The target is purine nucleoside phosphorylase from Gracilibacillus halophilus.

Target sequence: MTDTVRGCDGLVTRQKNLLLTALFADCVPLFFYEPEQELIGISHAGWRGTTGNIAGHTVEKLVELGARRDQIEVVIAPSICSQCYQVDQNVIDHIPTDCSIVYEKDGNGYHLDLKKLNQLFLRQSGIVDENIMVTDDCTAESELLYSHRHDPKPTGRMLGFIYMTKS

Starting binder: RRRFPSVREVDVEVRDADGSTREVRVRLLEYMRSPRVGAGLLVAPYLSEREMVAAARRVLDDLDAPVADADDADSAEGVPDVRRVR

Backbone model:
Amino acid sequence: MTDTVRGCDGLVTRQKNLLLTALFADCVPLFFYEPEQELIGISHAGWRGTTGNIAGHTVEKLVELGARRDQIEVVIAPSICSQCYQVDQNVIDHIPTDCSIVYEKDGNGYHLDLKKLNQLFLRQSGIVDENIMVTDDCTAESELLYSHRHDPKPTGRMLGFIYMTKS
Amino acid sequence: RRRFPSVREVDVEVRDADGSTREVRVRLLEYMRSPRVGAGLLVAPYLSEREMVAAARRVLDDLDAPVADADDADSAEGVPDVRRVR
């Protein structure tokens, strides 16, 4: 039996000319930028990371490094949309009851809006709405993107990236 | 709100394990909020993680910088000032 290496769900840095990356195919990419302290971050928000609040944990890590919450800018990048993302009750049980707007029952399952749930958690961590860009693309419906859930295998993937240059 | 992303397709040279090279067409979607920050998605047919990182470095103006990869728990080790988030 193999021991799975436990990675991290995100990375933050103030180092210039360093490329931060993560792989995606349906999970939500989160890109973070704080211009005053010159901090950047990238987070991988699948359903476990989303419900475990990787968005807020990344904000808190940036604040620990000196970021101001009202200066942090976030991009919620292309990911699977709610119409294409059906989950069972086990996943829904991890969502706070005051966030129930992010899912809708459909038959014996639910459609879950991971982008919206991440957006709500970012707001709870003090990110102002004007600093959040939410993309409309759905990885399952877009011909420009690949979807783990909906594409025949093997399929392509997306590499999320973020870097900051020196002045 | 400005329209994003900028979208382009680029042919990049990818090195195979035997030292040979091939060209792969990749798609770059960029969400740039500052002239100093590059952020986005590199969309590619099936490539290994290492091949995708190499392609990204080529497409991003020959950025010859170290990489910290959130999907590889050991990649951030030894890179100063990178912090992991769980």

Every structure and binding verdict here comes from computation rather than experiment.

## Variant 1: R3P+V37L

Binder R3 had no steady contact, while V37, on strand 3, rested against target Y33, I162 and M164. Following R3P+V37L, the binder was predicted to bind about as tightly as the running best, the starting design. P3 grazed target M133, and L37 kept Y33 and I162 but lost M164. The longer aliphatic side chain apparently fitted without adding anything useful.

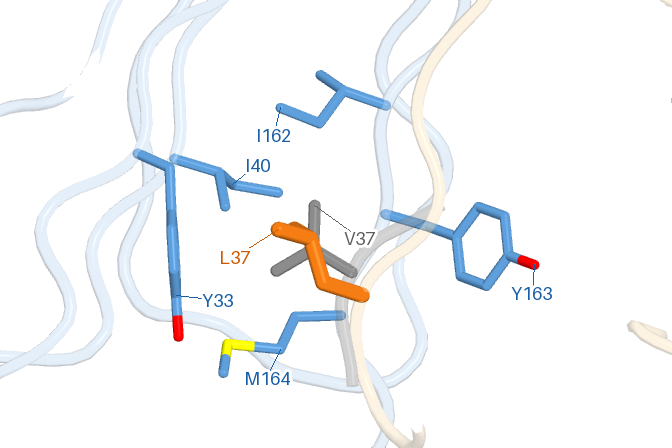
V37L beside target Y33, I162 and M164, with the old side chain gray, the new one orange and target residues blue. These views use one predicted model apiece and draw its polar contacts as dashes; the description keeps to bonds found in a majority of the models.

## Variant 2: G38T+G40A

Both glycines lay on binder strand 3, pairing through backbone hydrogen bonds with target Y163 and F161, respectively. With G38T+G40A, the modelled affinity stayed about where it was. The pairing survived, as main-chain bonds often do, and the methyl of A40 met F161, evidently too little to matter here.

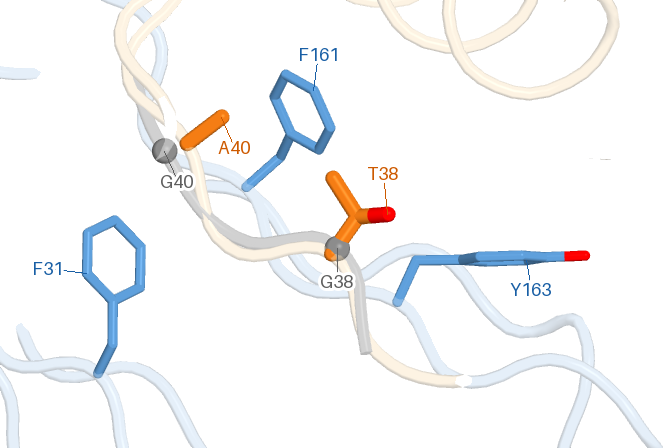
G40A and G38T with target F31, F161 and Y163.

## Variant 3: L42F+V85R

Binder L42 paired with the backbone of target L159. V85, on strand 5, paired with target D9 and G10 and nestled against I54, H57, T58 and K61. Bearing L42F+V85R, the binder bound with essentially unchanged predicted strength. F42 kept its pairing, but the pose shifted and R85 had no steady contact. The contacts do not explain why that loss cost so little.

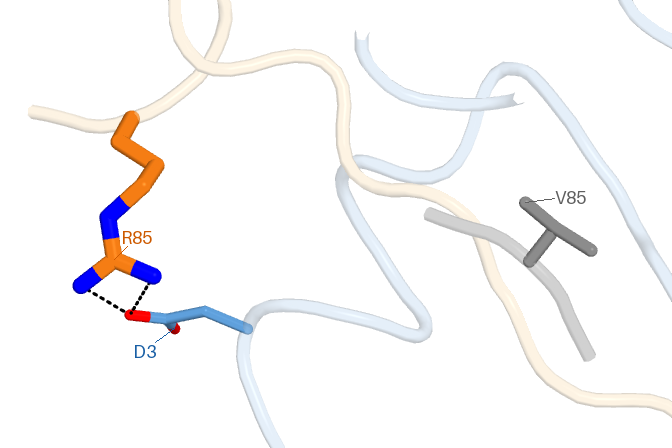
V85R near target D3, with the old binder laid onto the new pose.

## Variant 4: L42G+M52D+L60I+L63K

Binder L42 paired with target L159. On helix 1, M52 lay against target R157, M158 and L159, and L60 against F161 and Y163, while loop residue L63 touched L19 and Y163. Against the running best, this variant's computed binding was judged worse.

G42 still paired, but D52 retained only L159, I60 traded F161 for L19, and K63 lost contact. Replacing greasy side chains with charged ones probably weakened the cover over this largely hydrophobic surface, though no single edit can be blamed.

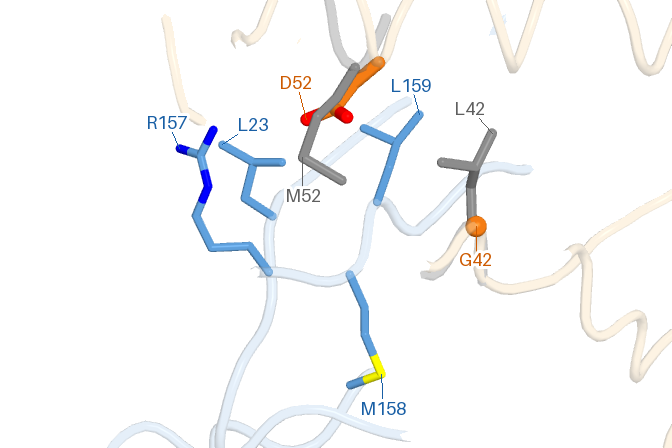
M52D and L42G with target L23, R157, M158 and L159.

## Variant 5: L60D+D71G

Binder L60 leaned on target F161 and Y163. Loop residue D71 touched target A22 and hydrogen-bonded to the backbone of L23. With L60D+D71G introduced, the predicted affinity fell. D60 kept only Y163, and G71 merely brushed target R6 and G7. A carboxylate is a poor partner for aromatic faces and glycine has no side chain to hydrogen-bond with, so either edit may have contributed.

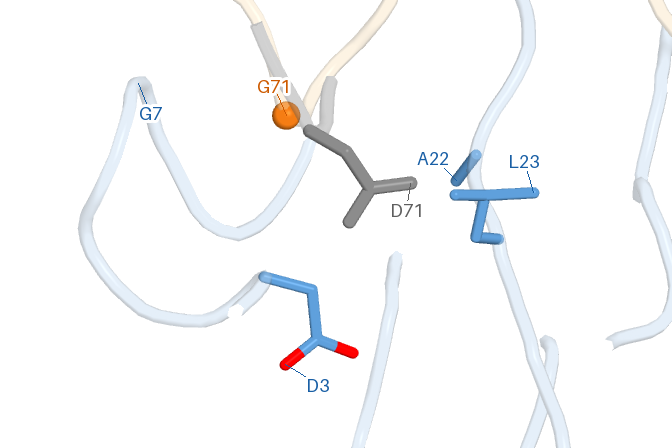
D71G with target G7, A22 and L23.

## Variant 6: R36M+V43L

Binder loop residue R36 formed a salt bridge with target E38, hydrogen-bonded to T165, touched M164 and S167, and sat near the like charge of K16. V43, on strand 3, contacted target L145, Y146 and M158. Following R36M+V43L, the binder was expected to bind about as tightly as the running best.

M36 kept the backbone pairing with T165 and contact with S167, while L43 lay against target I80 and M158. Relief from K16 may have offset the lost salt bridge.

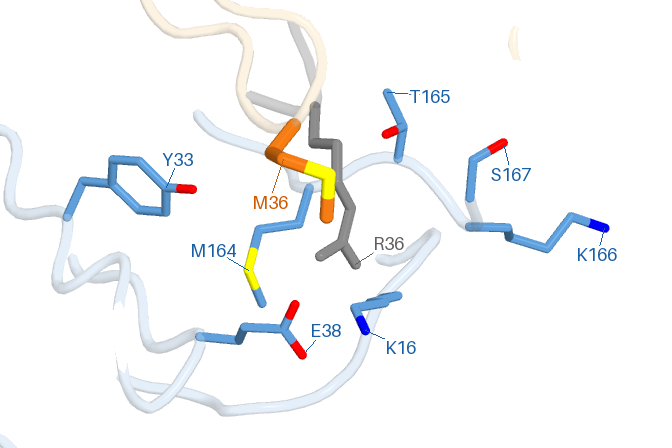
R36M with target K16, E38, M164, T165 and S167.

## Variant 7: R1M+L41E+P45K+A73D

Binder L41, on strand 3, sat against target P29, P78 and M158. The others made only glancing contact with the target: R1 at M133 and V134, P45 at Y146 and G156, and A73 at R6. With these edits, the computed affinity remained about the same.

M1 had no steady partner, K45 rested on Y146, and D73 approached the like-charged target D9. E41 contacted target P29, F31, L159 and G160. Why a charge was tolerated in such nonpolar surroundings is unclear from the contacts.

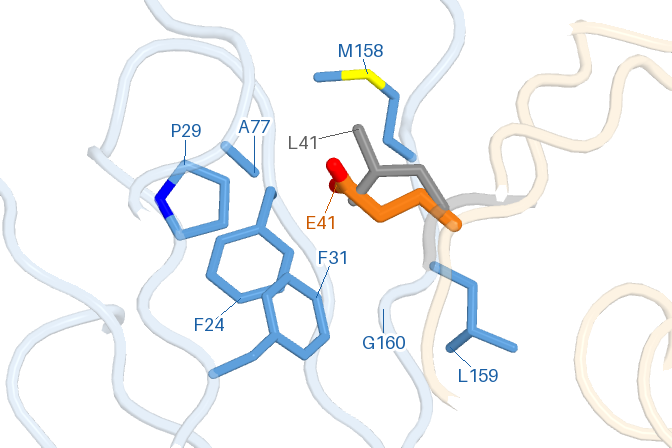
L41E with target P29, F31, M158, L159 and G160.

## Variant 8: A39G+A44I

Binder A39, on strand 3, touched target F31 and I162, and A44, just beyond the strand, paired with the backbone of R157. Bearing A39G+A44I, the binder showed much the same predicted strength. G39 only skimmed target F161 and I162, and I44 kept the pairing without adding packing. Binder M32 and L41 now reached I162 and F31, respectively, perhaps replacing the missing methyl.

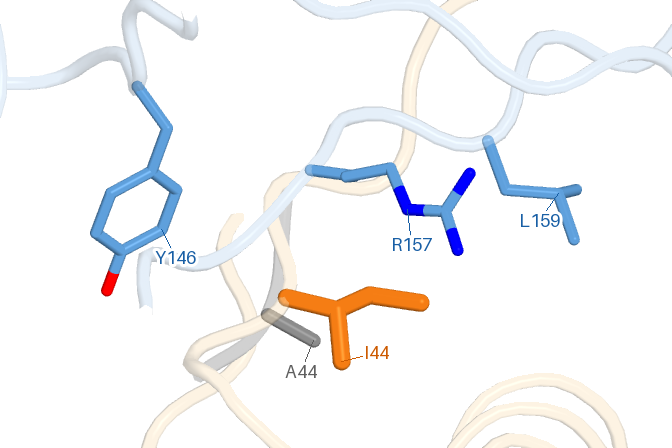
A44I with target Y146, R157 and L159.

## Variant 9: R1K+D71N

Binder R1 grazed target M133 and V134, while D71 touched A22 and bonded to the L23 backbone. This variant's modelled binding was judged equivalent to that of the running best. K1 made no steady contact. N71 kept the hydrogen bond and lay against L23, suggesting that a neutral amide could do the carboxylate's job.

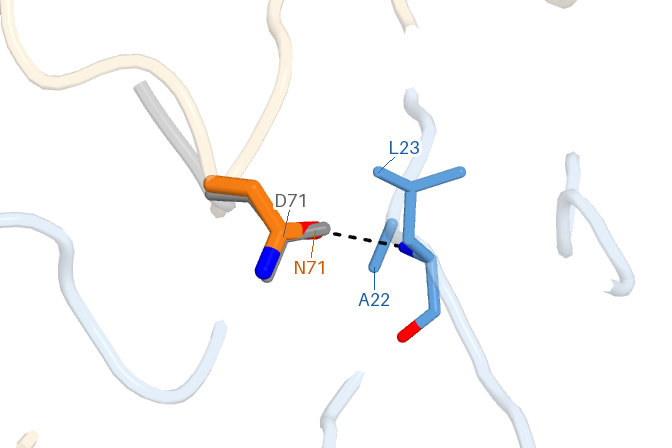
D71N with target A22 and L23.

## Variant 10: R1K+V82M

Binder R1 was only marginally engaged, and loop residue V82 rested on target L11. With R1K+V82M introduced, the predicted affinity held steady. K1 again lacked a partner, and M82 spanned target L11 and T13. Its extra reach may have been cancelled by contacts lost between binder L63 and target L19, and binder D71 and target A22.

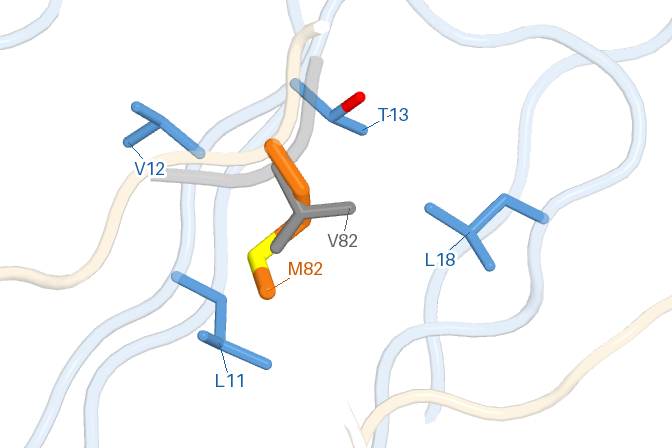
V82M with target L11, V12 and T13.

## Variant 11: R27V+Y31G+M52D+V53L

Binder R27, on strand 2, touched target L144 and hydrogen-bonded to its backbone. Loop residue Y31 covered target V75, P78 and T135. M52 lay along target R157, M158 and L159, and V53 touched L159. Following these edits, the binder was predicted to bind less tightly than the running best.

The pose shifted, V27 and G31 lost contact, and L53 moved to target T21. D52 kept L159 and formed a salt bridge with R157. That ion pair probably could not repay the lost packing, though the edits were not separated.

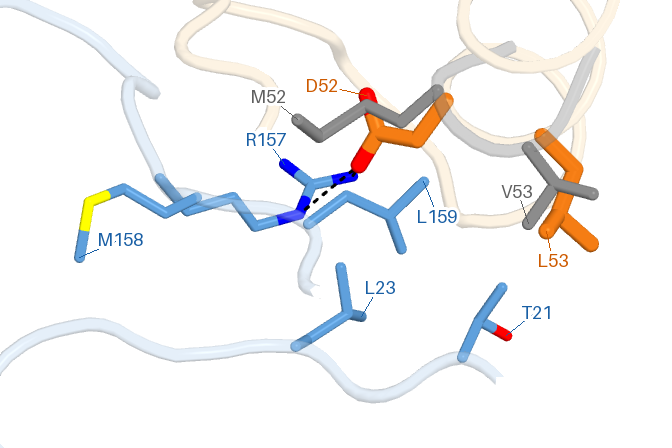
M52D and V53L with target T21, R157, M158 and L159.

## Variant 12: D61G+A70V

Binder loop residue D61 had no steady target contact. A70, just past strand 4, touched target G10 and L11 and paired with the backbone of T21. With D61G+A70V, the predicted affinity rose, and this variant became the running best.

V70 kept those contacts and added target D9 and A22, suggesting that its branched side chain filled space left by alanine. G61 remained out of contact but may have let its loop relax, so the credit belongs to the pair.

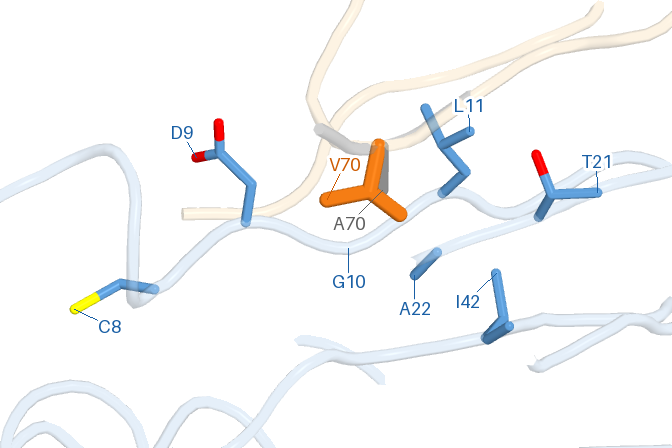
A70V with target D9, G10, L11, T21 and A22.

## Variant 13: R3P+D71Q

In the new running best, binder R3 had no steady contact and D71 only brushed target R6 and L23. Bearing R3P+D71Q, the binder bound with about the same computed strength. P3 stayed unengaged, while Q71 lay against target A22 and L23 and restored the hydrogen bond to the L23 backbone. That bond may have done little more than replace one to water.

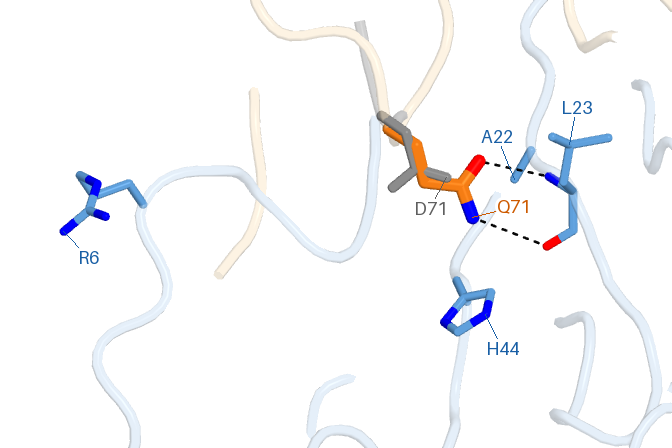
D71Q with target R6, A22 and L23.

## Variant 14: G38T+G40A+D71Q+A76V

Binder G38 and G40 offered only backbone pairing to target Y163 and F161, D71 grazed R6 and L23, and A76, on helix 2, had no steady contact. Against the running best, this variant's predicted binding was judged better, and its edits were carried forward.

T38 and A40 both leaned on F161 while still pairing, Q71 engaged A22 and L23 as before, and V76 reached target L11. Only A76V had not already appeared in a neutral variant, but it was never tested alone. Small gains in packing may have added up.

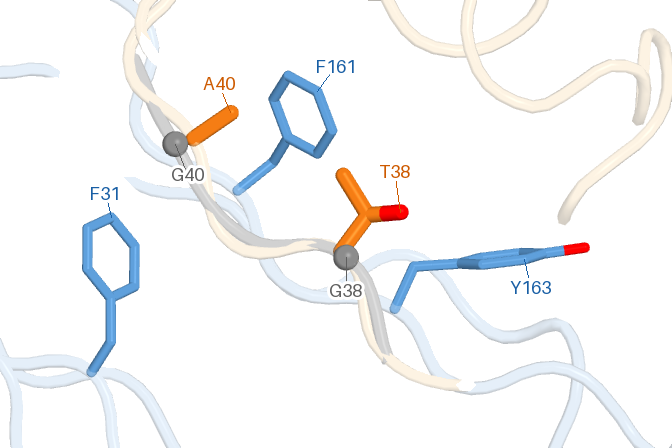
G40A and G38T with target F31, F161 and Y163.

## Variant 15: E13R+V37L

Binder E13, on strand 1, had no steady contact, and V37 now touched target Y33, I40, I162 and M164. With E13R+V37L introduced, the modelled affinity held steady. R13 also stayed out of contact, and L37 kept all but I40. Once again, valine seemed large enough for this patch.

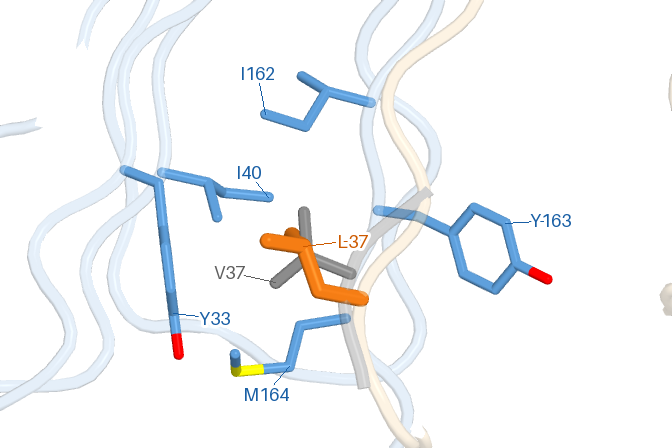
V37L with target Y33, I40, I162 and M164.

## Variant 16: R36G+A40E

Binder R36 bridged to target E38 near K16, touched M164 and S167, and hydrogen-bonded to T165 and K166. A40 paired with and touched target F161. Following R36G+A40E, the binder was expected to bind about as tightly as the running best.

G36 retained backbone bonds to T165, reinforcing the impression that the main chain mattered most there. E40 kept both kinds of contact with F161, possibly laying its methylenes against the ring.

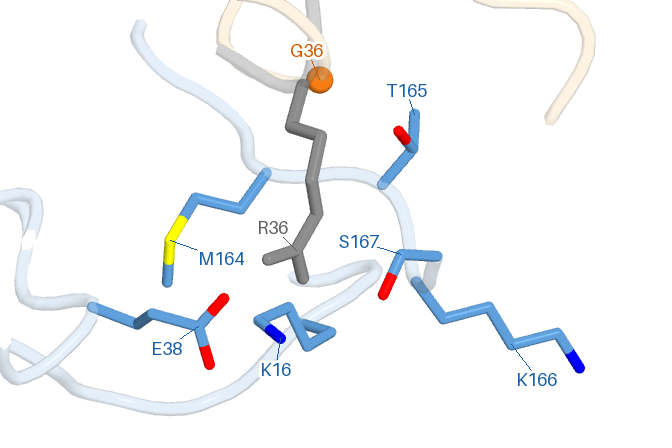
R36G with target K16, E38, M164 and T165.

## What the target asks of a binder

The best design by prediction was variant 14, carrying G38T+G40A+D61G+A70V+D71Q+A76V relative to the start.

Final binder: RRRFPSVREVDVEVRDADGSTREVRVRLLEYMRSPRVTAALLVAPYLSEREMVAAARRVLGDLDAPVADVQDADSVEGVPDVRRVR

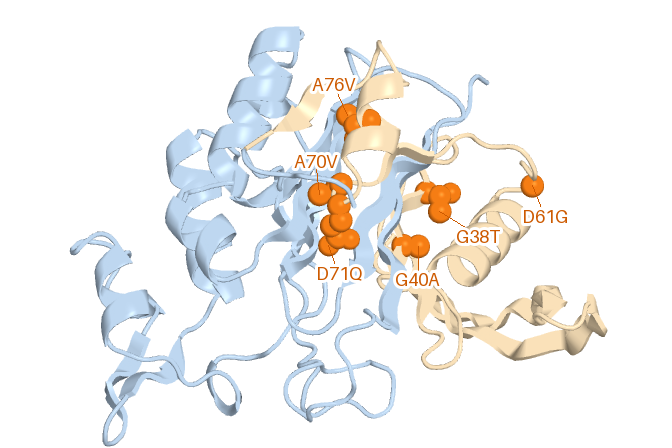
The final complex, with the target pale blue, the binder pale orange and side chains that differ from the start as orange spheres.

The predictions favor backbone pairing supported by nonpolar packing. Binder positions 36, 38, 40 and 42 paired along target L159 to T165 and accepted varied side chains. Binder 66, 68 and 70 paired with target L19 and T21. Binder 83 and 85 paired with target D9, G10 and V12, although losing the contacts at 85 was tolerated.

Around this framework, the favored design placed valines at binder 70 and 76 against target L11, threonine and alanine at 38 and 40 against F161, and glycine at 61. Binder 71 suited a polar side chain able to reach the L23 backbone. Extra bulk at 37, 43 or 82 brought no predicted gain, and the salt bridge from 36 appeared dispensable.

The predictions also favor keeping large hydrophobic side chains at binder 31, 52, 60 and 63, over target P78, L159, F161 and Y163. Avoid shrinking 31 or charging the others: every variant that did so had weaker predicted binding, though always with other edits present.